The binder covered a patch of strands and neighbouring loops on a DUF3617 domain-containing protein from Alphaproteobacteria. The patch combined exposed hydrophobic side chains with a glycine-rich turn.

Target sequence: MLRPGLSIAVLVLALAGCGQASQPIRPGEWEISRSEGARNGPGKLRSSSTRCFRNPSREADPSRKIVLEMIGSDRCDAGKVRVSGGRISGALQCPEFYAFSAHEEPTRGRYSAESVEMTVDMPVFGHVLRQTMTARRVGDC

Starting binder: GFSAKEIREVGKSSDFPEFYEILAQIKESNDLSKQISLLEEAVKKYAKIPALKVRIGLSFMDLFEKAVKDPNVKKSDLKRLLKIAKILSQ

Predicted starting complex, target first:
């Protein structure tokens, strides 16, 4: 197991690590914490709430549906937001109707069966407001 | 969204407690003309401070949405909001 076995073991560990990041988000009762603003700057606001997320259609992977429900934006199209492999990426596409101009809100994060962490960056009059959400599953509904 | 209570809590430990009181009063009011007067005060006093300008901008966006959805909105209130938008865009 010295040099030949090390090479085989290293390859196996590398392969095992590459594809093991995600499990589908579990439906249930989740505690969601939201904050807006610079991490330690003035104007940071926080709130938290609890919400039940269900999978009535019994999808094998309801992660995208649940993440989009957590975002909860009625104003913006989420067609370019990807949710798979334990990752959230892309951007919300927001029409002029609810903001003065059409714009994008870059969206990124990570999830597991019982946790979600994500950010959405919103342009506001030449500045960017980072909205951060962390969510953890706390039980069944 | 953030409630008036949550906004006031942040104000307790802020260097700008009067600013957060203005924002909380905007949240509590149902009168668009009064909300715009409060927002004008916030712009005058605080818009040169970037982190507070961002908060003013968010409050402005909420009031503008309310105004464009109201079929009985006063033209003078729309003009006041457009003037605020011009200031915030600088």
């Amino acid at each position: 197991m010295l040099r030949p076995g090390l090479s085989i073991a290293v390859l196996v560990l590398a392969l095992a690590g590459c594809g093991q990041a995600s499990q589908p988000i579990r439906p249930g009762e989740w505690e969601i914490s939201r904050s807006e603003g610079a991490r330690n700057g003035p104007g940071k606001l926080r709130s938290s709430s609890t919400r039940c997320f269900r999978n009535p259609s019994r999808e094998a992977d309801p992660s995208r549906k649940i993440v989009l429900e957590m975002i909860g934006s009625d104003r913006c199209d989420a067609g370019k937001v990807r949710v798979s492999g334990g990752r959230i990426s892309g951007a919300l596409q927001c029409p002029e109707f609810y903001a003065f101009s059409a714009h994008e809100e870059p969206t990124r994060g990570r999830y597991s069966a019982e946790s979600v962490e994500m950010t959405v960056d919103m342009p506001v009059f030449g500045h960017v407001l980072r909205q951060t959400m962390t969510a953890r599953r706390v039980g069944d509904c | 969204g953030f409630s008036a209570k949550e906004i006031r809590e942040v104000g307790k430990s802020s260097d700008f407690p009067e600013f957060y009181e203005i924002l909380a009063q905007i949240k509590e009011s149902n009168d668009l003309s009064k909300q715009i007067s409060l927002l004008e005060e916030a712009v005058k006093k605080y818009a040169k401070i970037p982190a507070l300008k961002v908060r003013i901008g968010l409050s402005f966006m909420d009031l503008f949405e309310k105004a464009v959805k109201d079929p009985n909105v006063k033209k003078s209130d729309l003009k006041r909001l457009l003037k605020i938008a011009k200031i915030l865009s600088q």

In the starting complex, the binder's N-terminal segment and first helix lay along the target's Leu45 to Ser47. Its fourth helix reached from the target's Glu36 and Gly43 across Met122, His127 and Leu129 to Phe100 and Phe125, and its fifth helix also met Phe125. All structures and outcomes here were computed, with each edit judged from a predicted interface and nothing measured. Every variant was built on and compared with the best design so far, called the parent sequence.

With S89K in the binder, the complex was predicted to be about as stable as before. Ser89, on the fifth helix, had only grazed the target's Phe125. Lysine lay against that ring and Ala99 and hydrogen-bonded to the Ala99 backbone, but these contacts brought no clear benefit, and the edit was not kept.

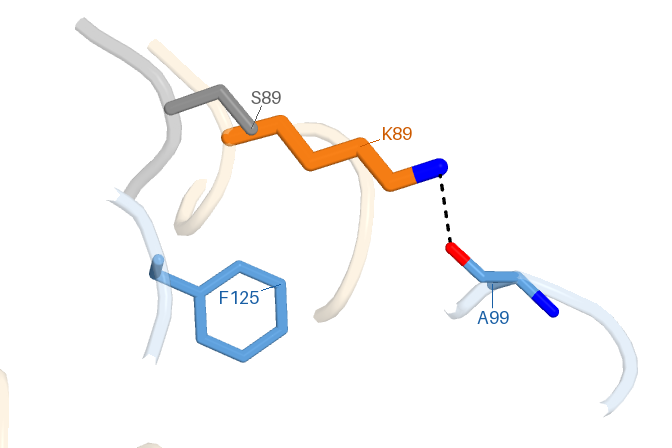
S89K beside the target's Ala99 and Phe125, with the old side chain in gray, the new one in orange and target residues in blue. The close-ups each come from a single predicted structure, whose polar contacts are dashed; the description keeps to bonds found in a majority of the models.

For variant F64L/E65M, predicted affinity was similar to that of the parent sequence. On the fourth helix, Leu64 met the target's Tyr98, where phenylalanine had made no lasting contact. Met65 rested against the target's Arg75 and Phe97, whereas glutamate had only brushed Arg75. The added nonpolar contact gave no net gain, and both edits were set aside.

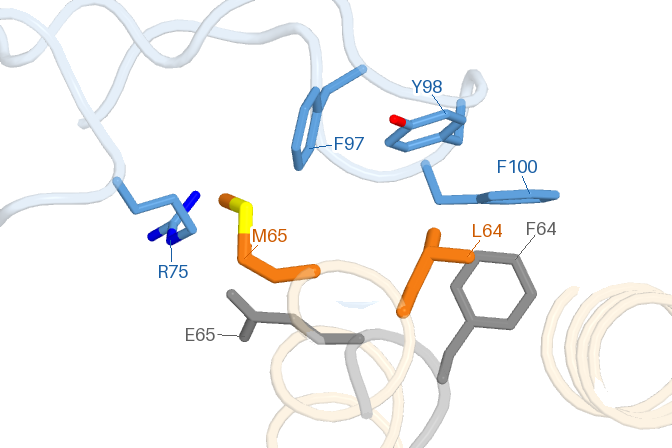
F64L/E65M with the target's Arg75, Phe97, Tyr98 and Phe100.

The V54L variant showed poorer predicted binding and was dropped. Val54, on the fourth helix, had sat against the target's His127 and Leu129. With leucine the binder could not be placed reliably, so its new contacts were unknown. The longer side chain may have been hard to accommodate.

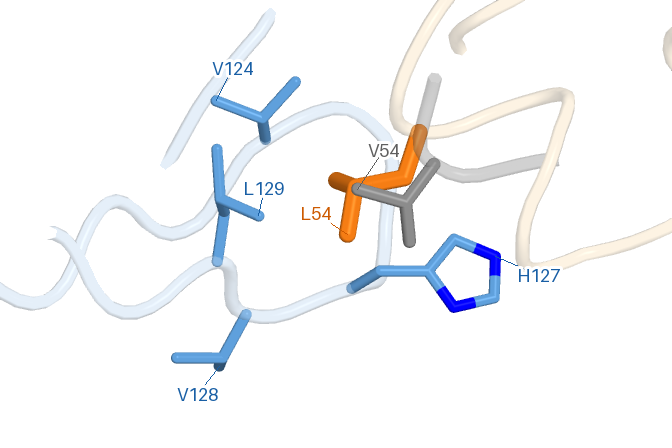
V54L with the target's Val124, His127, Val128 and Leu129.

Once the binder acquired V10L, the modelled complex was less stable. Val10, on the first helix, had rested on the target's Leu45. Again the binding arrangement was uncertain, leaving only a tentative inference that compact valine fitted better. Valine stayed.

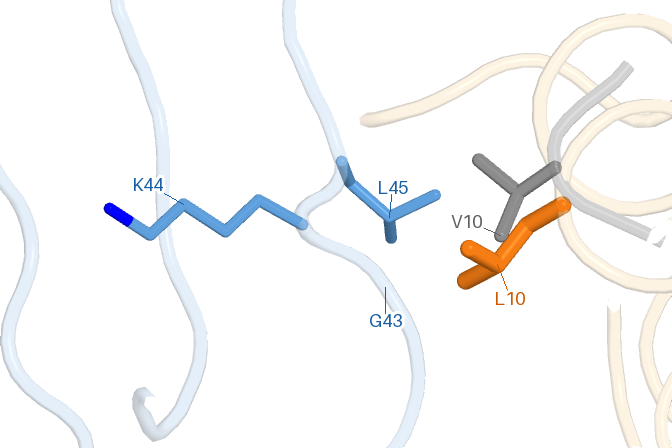
V10L with the target's Gly43, Lys44 and Leu45.

Variant L58V/A85F had far higher predicted affinity than the parent sequence. Leu58, on the fourth helix, had pressed against the target's Met122 and Leu129, while valine only skimmed these, Glu36 and Val124. On the fifth helix, Ala85 had scarcely reached the target's Phe125, but phenylalanine engaged Ala99, Phe100 and Phe125. The binder's Met61 and Val68 also gained contact with the target's Met122 and Phe97, respectively. Trimming one site while filling another may have seated the helices better, although the two effects could not be separated. This became the parent sequence.

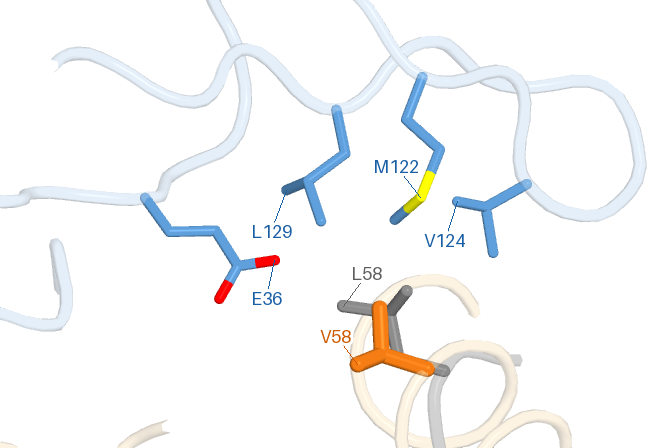
L58V with the target's Glu36, Met122, Val124 and Leu129.

The K53Y/L82I variant showed much poorer predicted binding and was discarded. Tyr53, on the fourth helix, leaned on the target's Phe125 and His127, which lysine had touched lightly. On the fifth helix, Ile82 lost leucine's faint contact with the target's Ala99. The binder's Phe64 and Val68 left the target's Tyr98, and Val68 also left Phe97. Either edit could have loosened that edge.

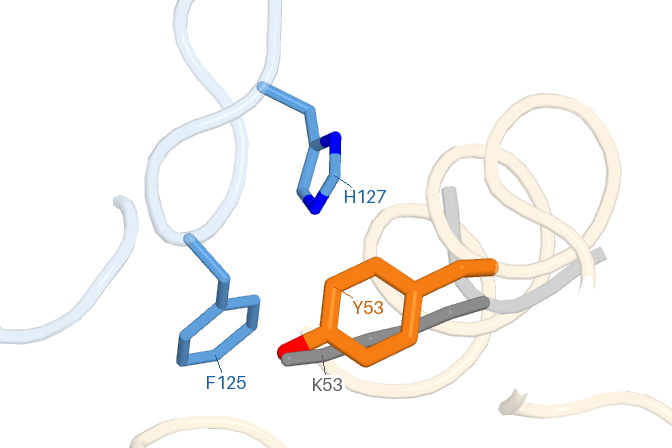
K53Y with the target's Phe125 and His127.

With P50Y, the complex was predicted to be far less stable. Pro50, on the fourth helix, had contacted the target's His127. Tyrosine spread across Gly37, Ala38, His127, Val128 and Leu129 and hydrogen-bonded to the Val128 backbone, but the binder sat in a different pose. The large ring probably could not fit the earlier arrangement, and proline was retained.

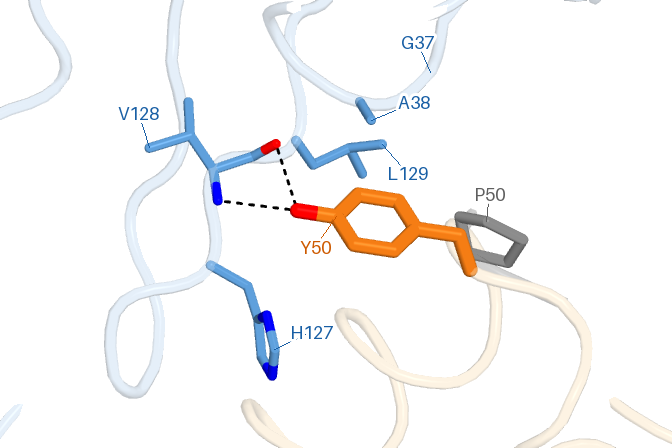
P50Y with the target's Gly37, Ala38, His127, Val128 and Leu129, the old binder laid onto the new pose.

For variant E6S/E65A, computed affinity fell below that of the parent sequence. Ser6, on the first helix, kept little of glutamate's contact with the target's Ser47, and position 65 moved from the target's Phe97 to Glu96. The binder shifted: its Phe2 left the target's Arg46 and Ser47, and its Met61 traded Met122 for Phe97. New contacts from the binder's Phe16 and Tyr20 to the target's Pro42 and Leu45 apparently did not compensate. Neither edit was kept.

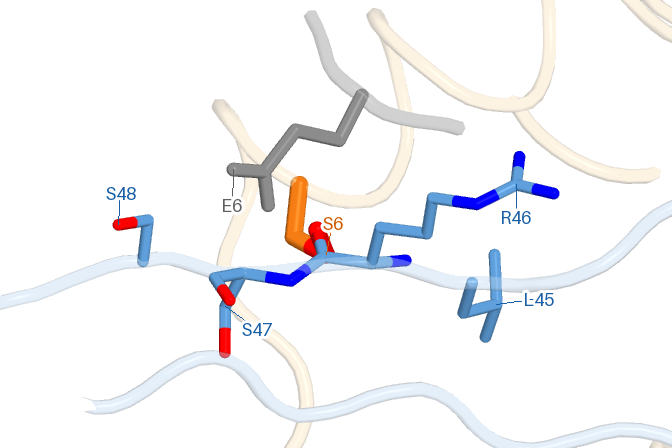
E6S with the target's Leu45, Arg46, Ser47 and Ser48.

The S89K variant, now made alongside Val58 and Phe85, showed better predicted binding and became the parent sequence. Lysine again turned serine's glancing contact with the target's Phe125 into a firmer one, though without the backbone hydrogen bond, while the binder's Val68 lost the target's Phe97. Lysine's methylene chain can cover a ring while leaving its charge in solvent. Since the same edit had been neutral earlier, its value appeared to depend on its surroundings.

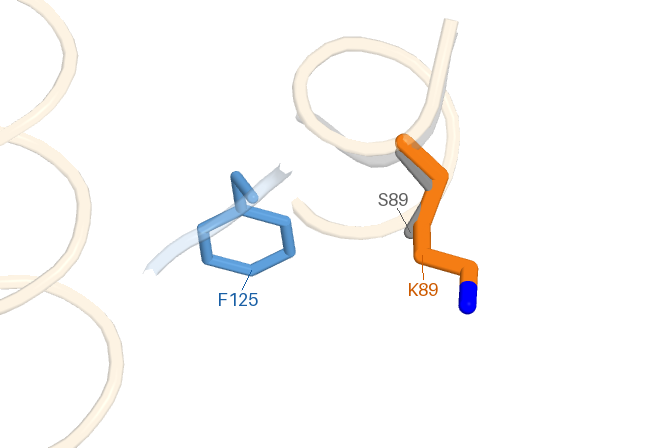
S89K with the target's Phe125.

When the binder acquired L88W, the modelled complex became much less stable. Both side chains at this fifth-helix position contacted the target's Phe125, but with tryptophan the binder's Pro50 lost the target's His127 and its Phe64 lost Phe100. The bulky indole may have pushed the fourth helix out of place. Leucine stayed.

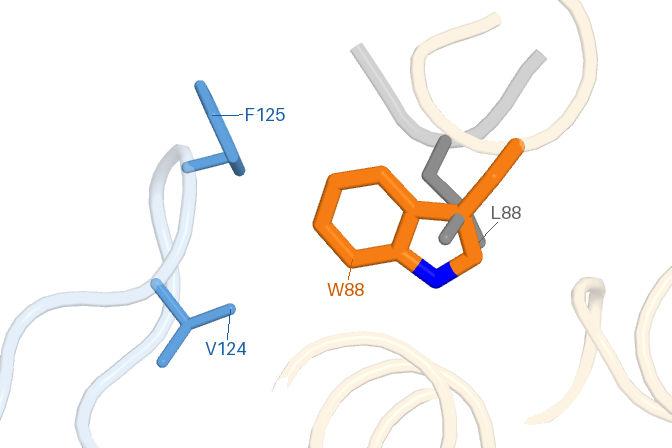
L88W with the target's Val124 and Phe125.

Variant F85I had lower predicted affinity than the parent sequence and was dropped. Isoleucine still reached the target's Ala99, Phe100 and Phe125. The binder's Lys89 gained a hydrogen bond to the Ala99 backbone, while its Tyr20 lost one to the target's Gly43. This single edit supported a role for Phe85, whose flat ring probably matched the aromatic patch better than a branched chain did.

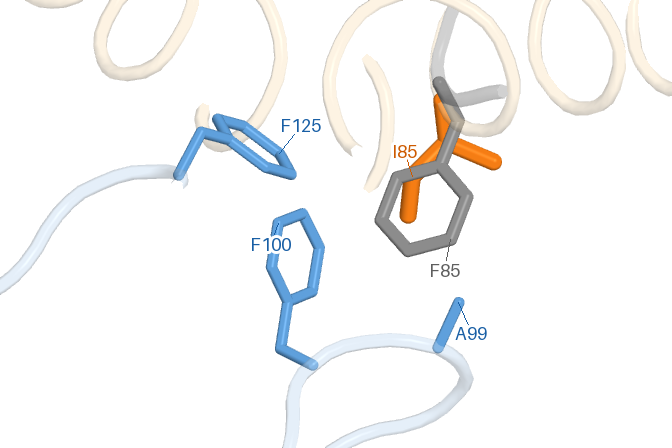
F85I with the target's Ala99, Phe100 and Phe125.

The F60W variant showed poorer predicted binding and was not kept. Like phenylalanine, tryptophan at this fourth-helix position met the target's Phe100 and Phe125. The binder's Val54 and Val58 gained the target's Val124, and its Tyr20 gained Leu45, but its Pro50, Met61 and Phe64 lost His127, Val124 and Phe100, respectively. The larger ring seemed to disturb the fit along the helix.

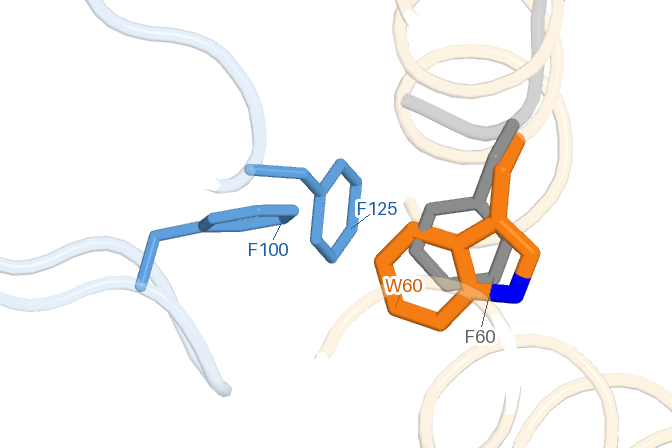
F60W with the target's Phe100 and Phe125.

With K89F, the complex was expected to be far less stable. Phenylalanine added the target's Phe100 to lysine's contact with Phe125, and the binder's Phe2 gained the target's Ser35. However, the binder's Ile7, Pro50 and Met61 came away from the target's Leu45, His127 and Val124, respectively. A rigid ring may have crowded a site that flexible lysine could adapt to, and lysine was retained.

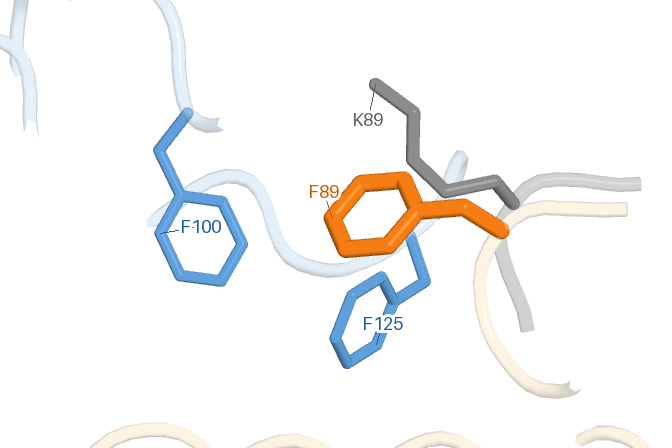
K89F with the target's Phe100 and Phe125.

For variant V68K, predicted affinity was far below that of the parent sequence. Lysine preserved valine's contact from the fourth helix to the target's Tyr98, and the binder's Met61 lost the target's Val124. These changes did little to explain so large a drop, though a charge may have been costly in this nonpolar spot. Valine stayed.

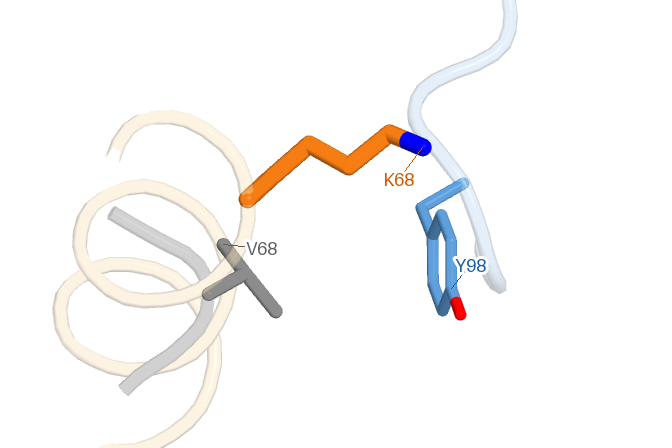
V68K with the target's Tyr98.

The G1T/R55H variant showed better predicted binding and was carried forward. Thr1 lost glycine's slight contact with the target's Ser47. On the fourth helix, His55 gave up arginine's salt bridge to the target's Glu36, kept Leu45 and hydrogen-bonded to the Gly43 backbone. The binder's Val10 gained the target's Lys44, and its Tyr20 gained Gly43 and Leu45, while its Phe64, Glu65 and Val68 lost contacts with the target's Phe97 and Tyr98. The shorter histidine may have let the glycine-rich turn sit closer, but a contribution from Thr1 could not be excluded.

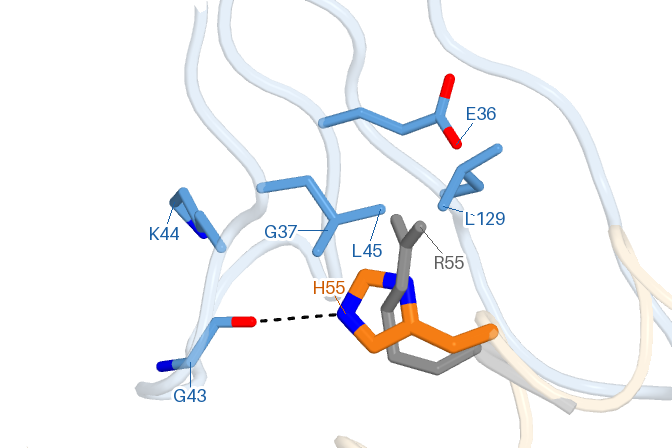
R55H with the target's Glu36, Gly37, Gly43, Lys44, Leu45 and Leu129.

With E6P, the modelled complex was about as stable as before. Proline lost glutamate's contact with the target's Ser47 and just brushed Arg34. The pose shifted, taking the binder's Phe2 off the target's Glu36, Leu45 and Arg46 while restoring its fourth helix to Phe97 and Tyr98. Gains at one edge apparently balanced losses at the other, and the edit was not adopted.

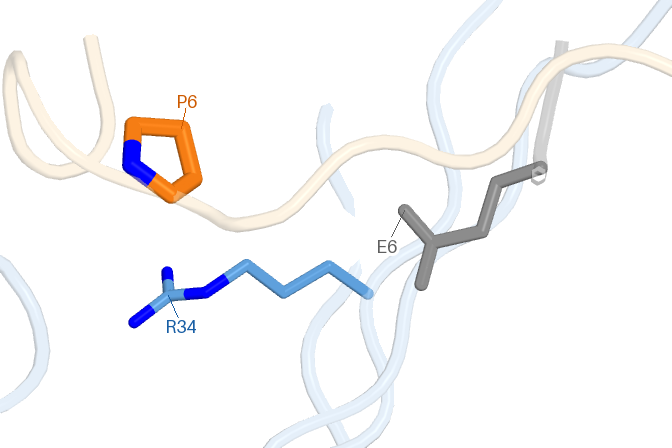
E6P with the target's Arg34, the old binder laid onto the new pose.

Variant E65Q/L88I was similar to the parent sequence in predicted affinity. The binder's Glu65 had formed a salt bridge with the target's Arg75 while lying near the like-charged Glu96. Glutamine instead rested against Glu96 and hydrogen-bonded to its backbone, plausibly removing attraction and repulsion together. Ile88 kept leucine's contact with the target's Phe125. Neither edit was carried forward.

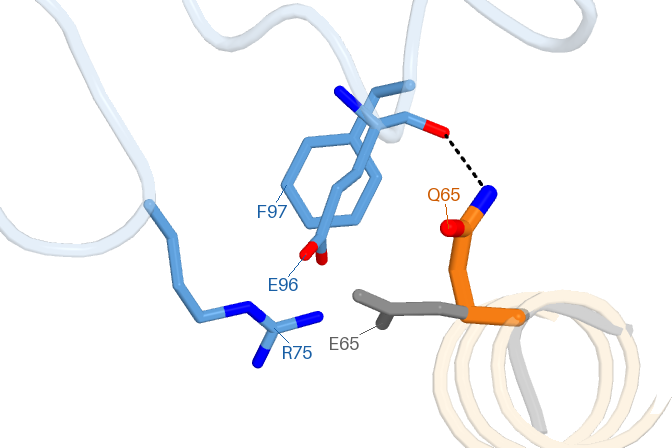
E65Q with the target's Arg75, Glu96 and Phe97.

The A51V variant showed better predicted binding and was kept. Ala51, on the fourth helix, had only skirted the target's Ala38, Gly41 and Pro42, whereas valine settled against Ala38 and Gly41. Further along, the binder's Phe64 and Val68 regained the target's Tyr98. Its Glu65 left Arg75 and Glu96 for Phe97, which its Met61 gave up. The modest enlargement probably filled a shallow gap beside the turn.

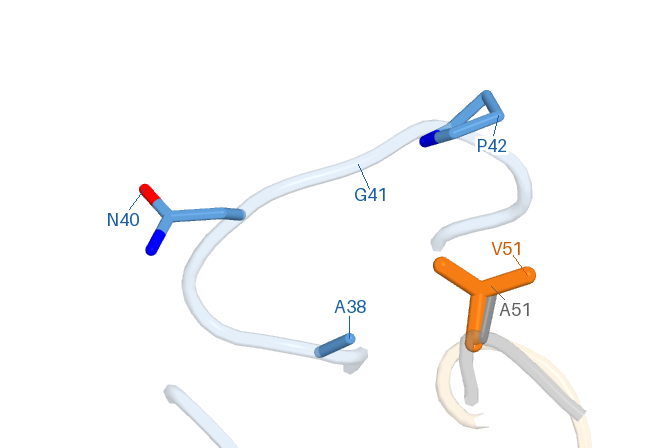
A51V with the target's Ala38, Asn40, Gly41 and Pro42.

The best design overall carried G1T/A51V/R55H/L58V/A85F/S89K. It was predicted to bind far better than the starting binder, and its interface was modelled with confidence.

Final binder: TFSAKEIREVGKSSDFPEFYEILAQIKESNDLSKQISLLEEAVKKYAKIPVLKVHIGVSFMDLFEKAVKDPNVKKSDLKRLLKIFKILKQ

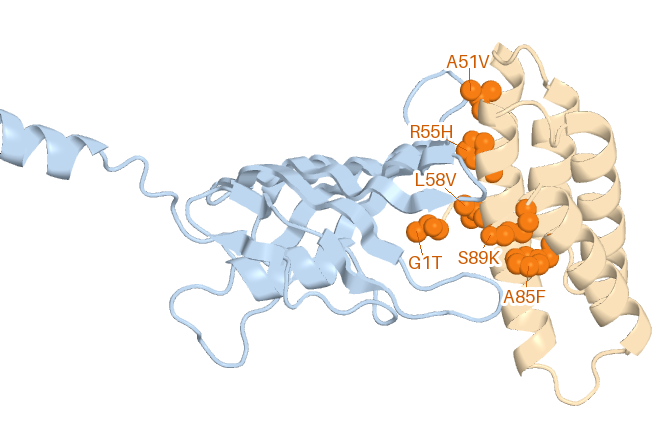
The whole final complex, with the target in pale blue, the binder in pale orange and side chains that differ from the start as orange spheres.

The predictions favored a binder that covered this target with closely sized side chains. Around the target's Ala99, Phe100 and Phe125, they favored phenylalanine at binder positions 60 and 85, an aliphatic residue at 88 and a flexible lysine at 89, with Met61 bridging the target's Phe100 and Met122. Facing the target's Ala38, His127 and Leu129, they favored compact residues: the binder's Pro50, Val51, Val54 and Val58, the last tested only alongside Phe85.

Along the target's Gly43 to Ser47, the preferred design used Phe2, Glu6, Ile7 and Val10 for surface contact, and Tyr20 and His55 for hydrogen bonds to the Gly43 backbone. A salt bridge to the target's Glu36 appeared dispensable. Near the target's Phe97 and Tyr98, binder position 65 tolerated several side chains, while position 68 favored valine over lysine.

The changes to avoid, by these predictions, were large rings at binder positions 50, 88 and 89, tryptophan at 60, leucine at 10 or 54, and lysine at 68. Extra contact at an edited residue often failed to help when the rest of the binder lost its fit.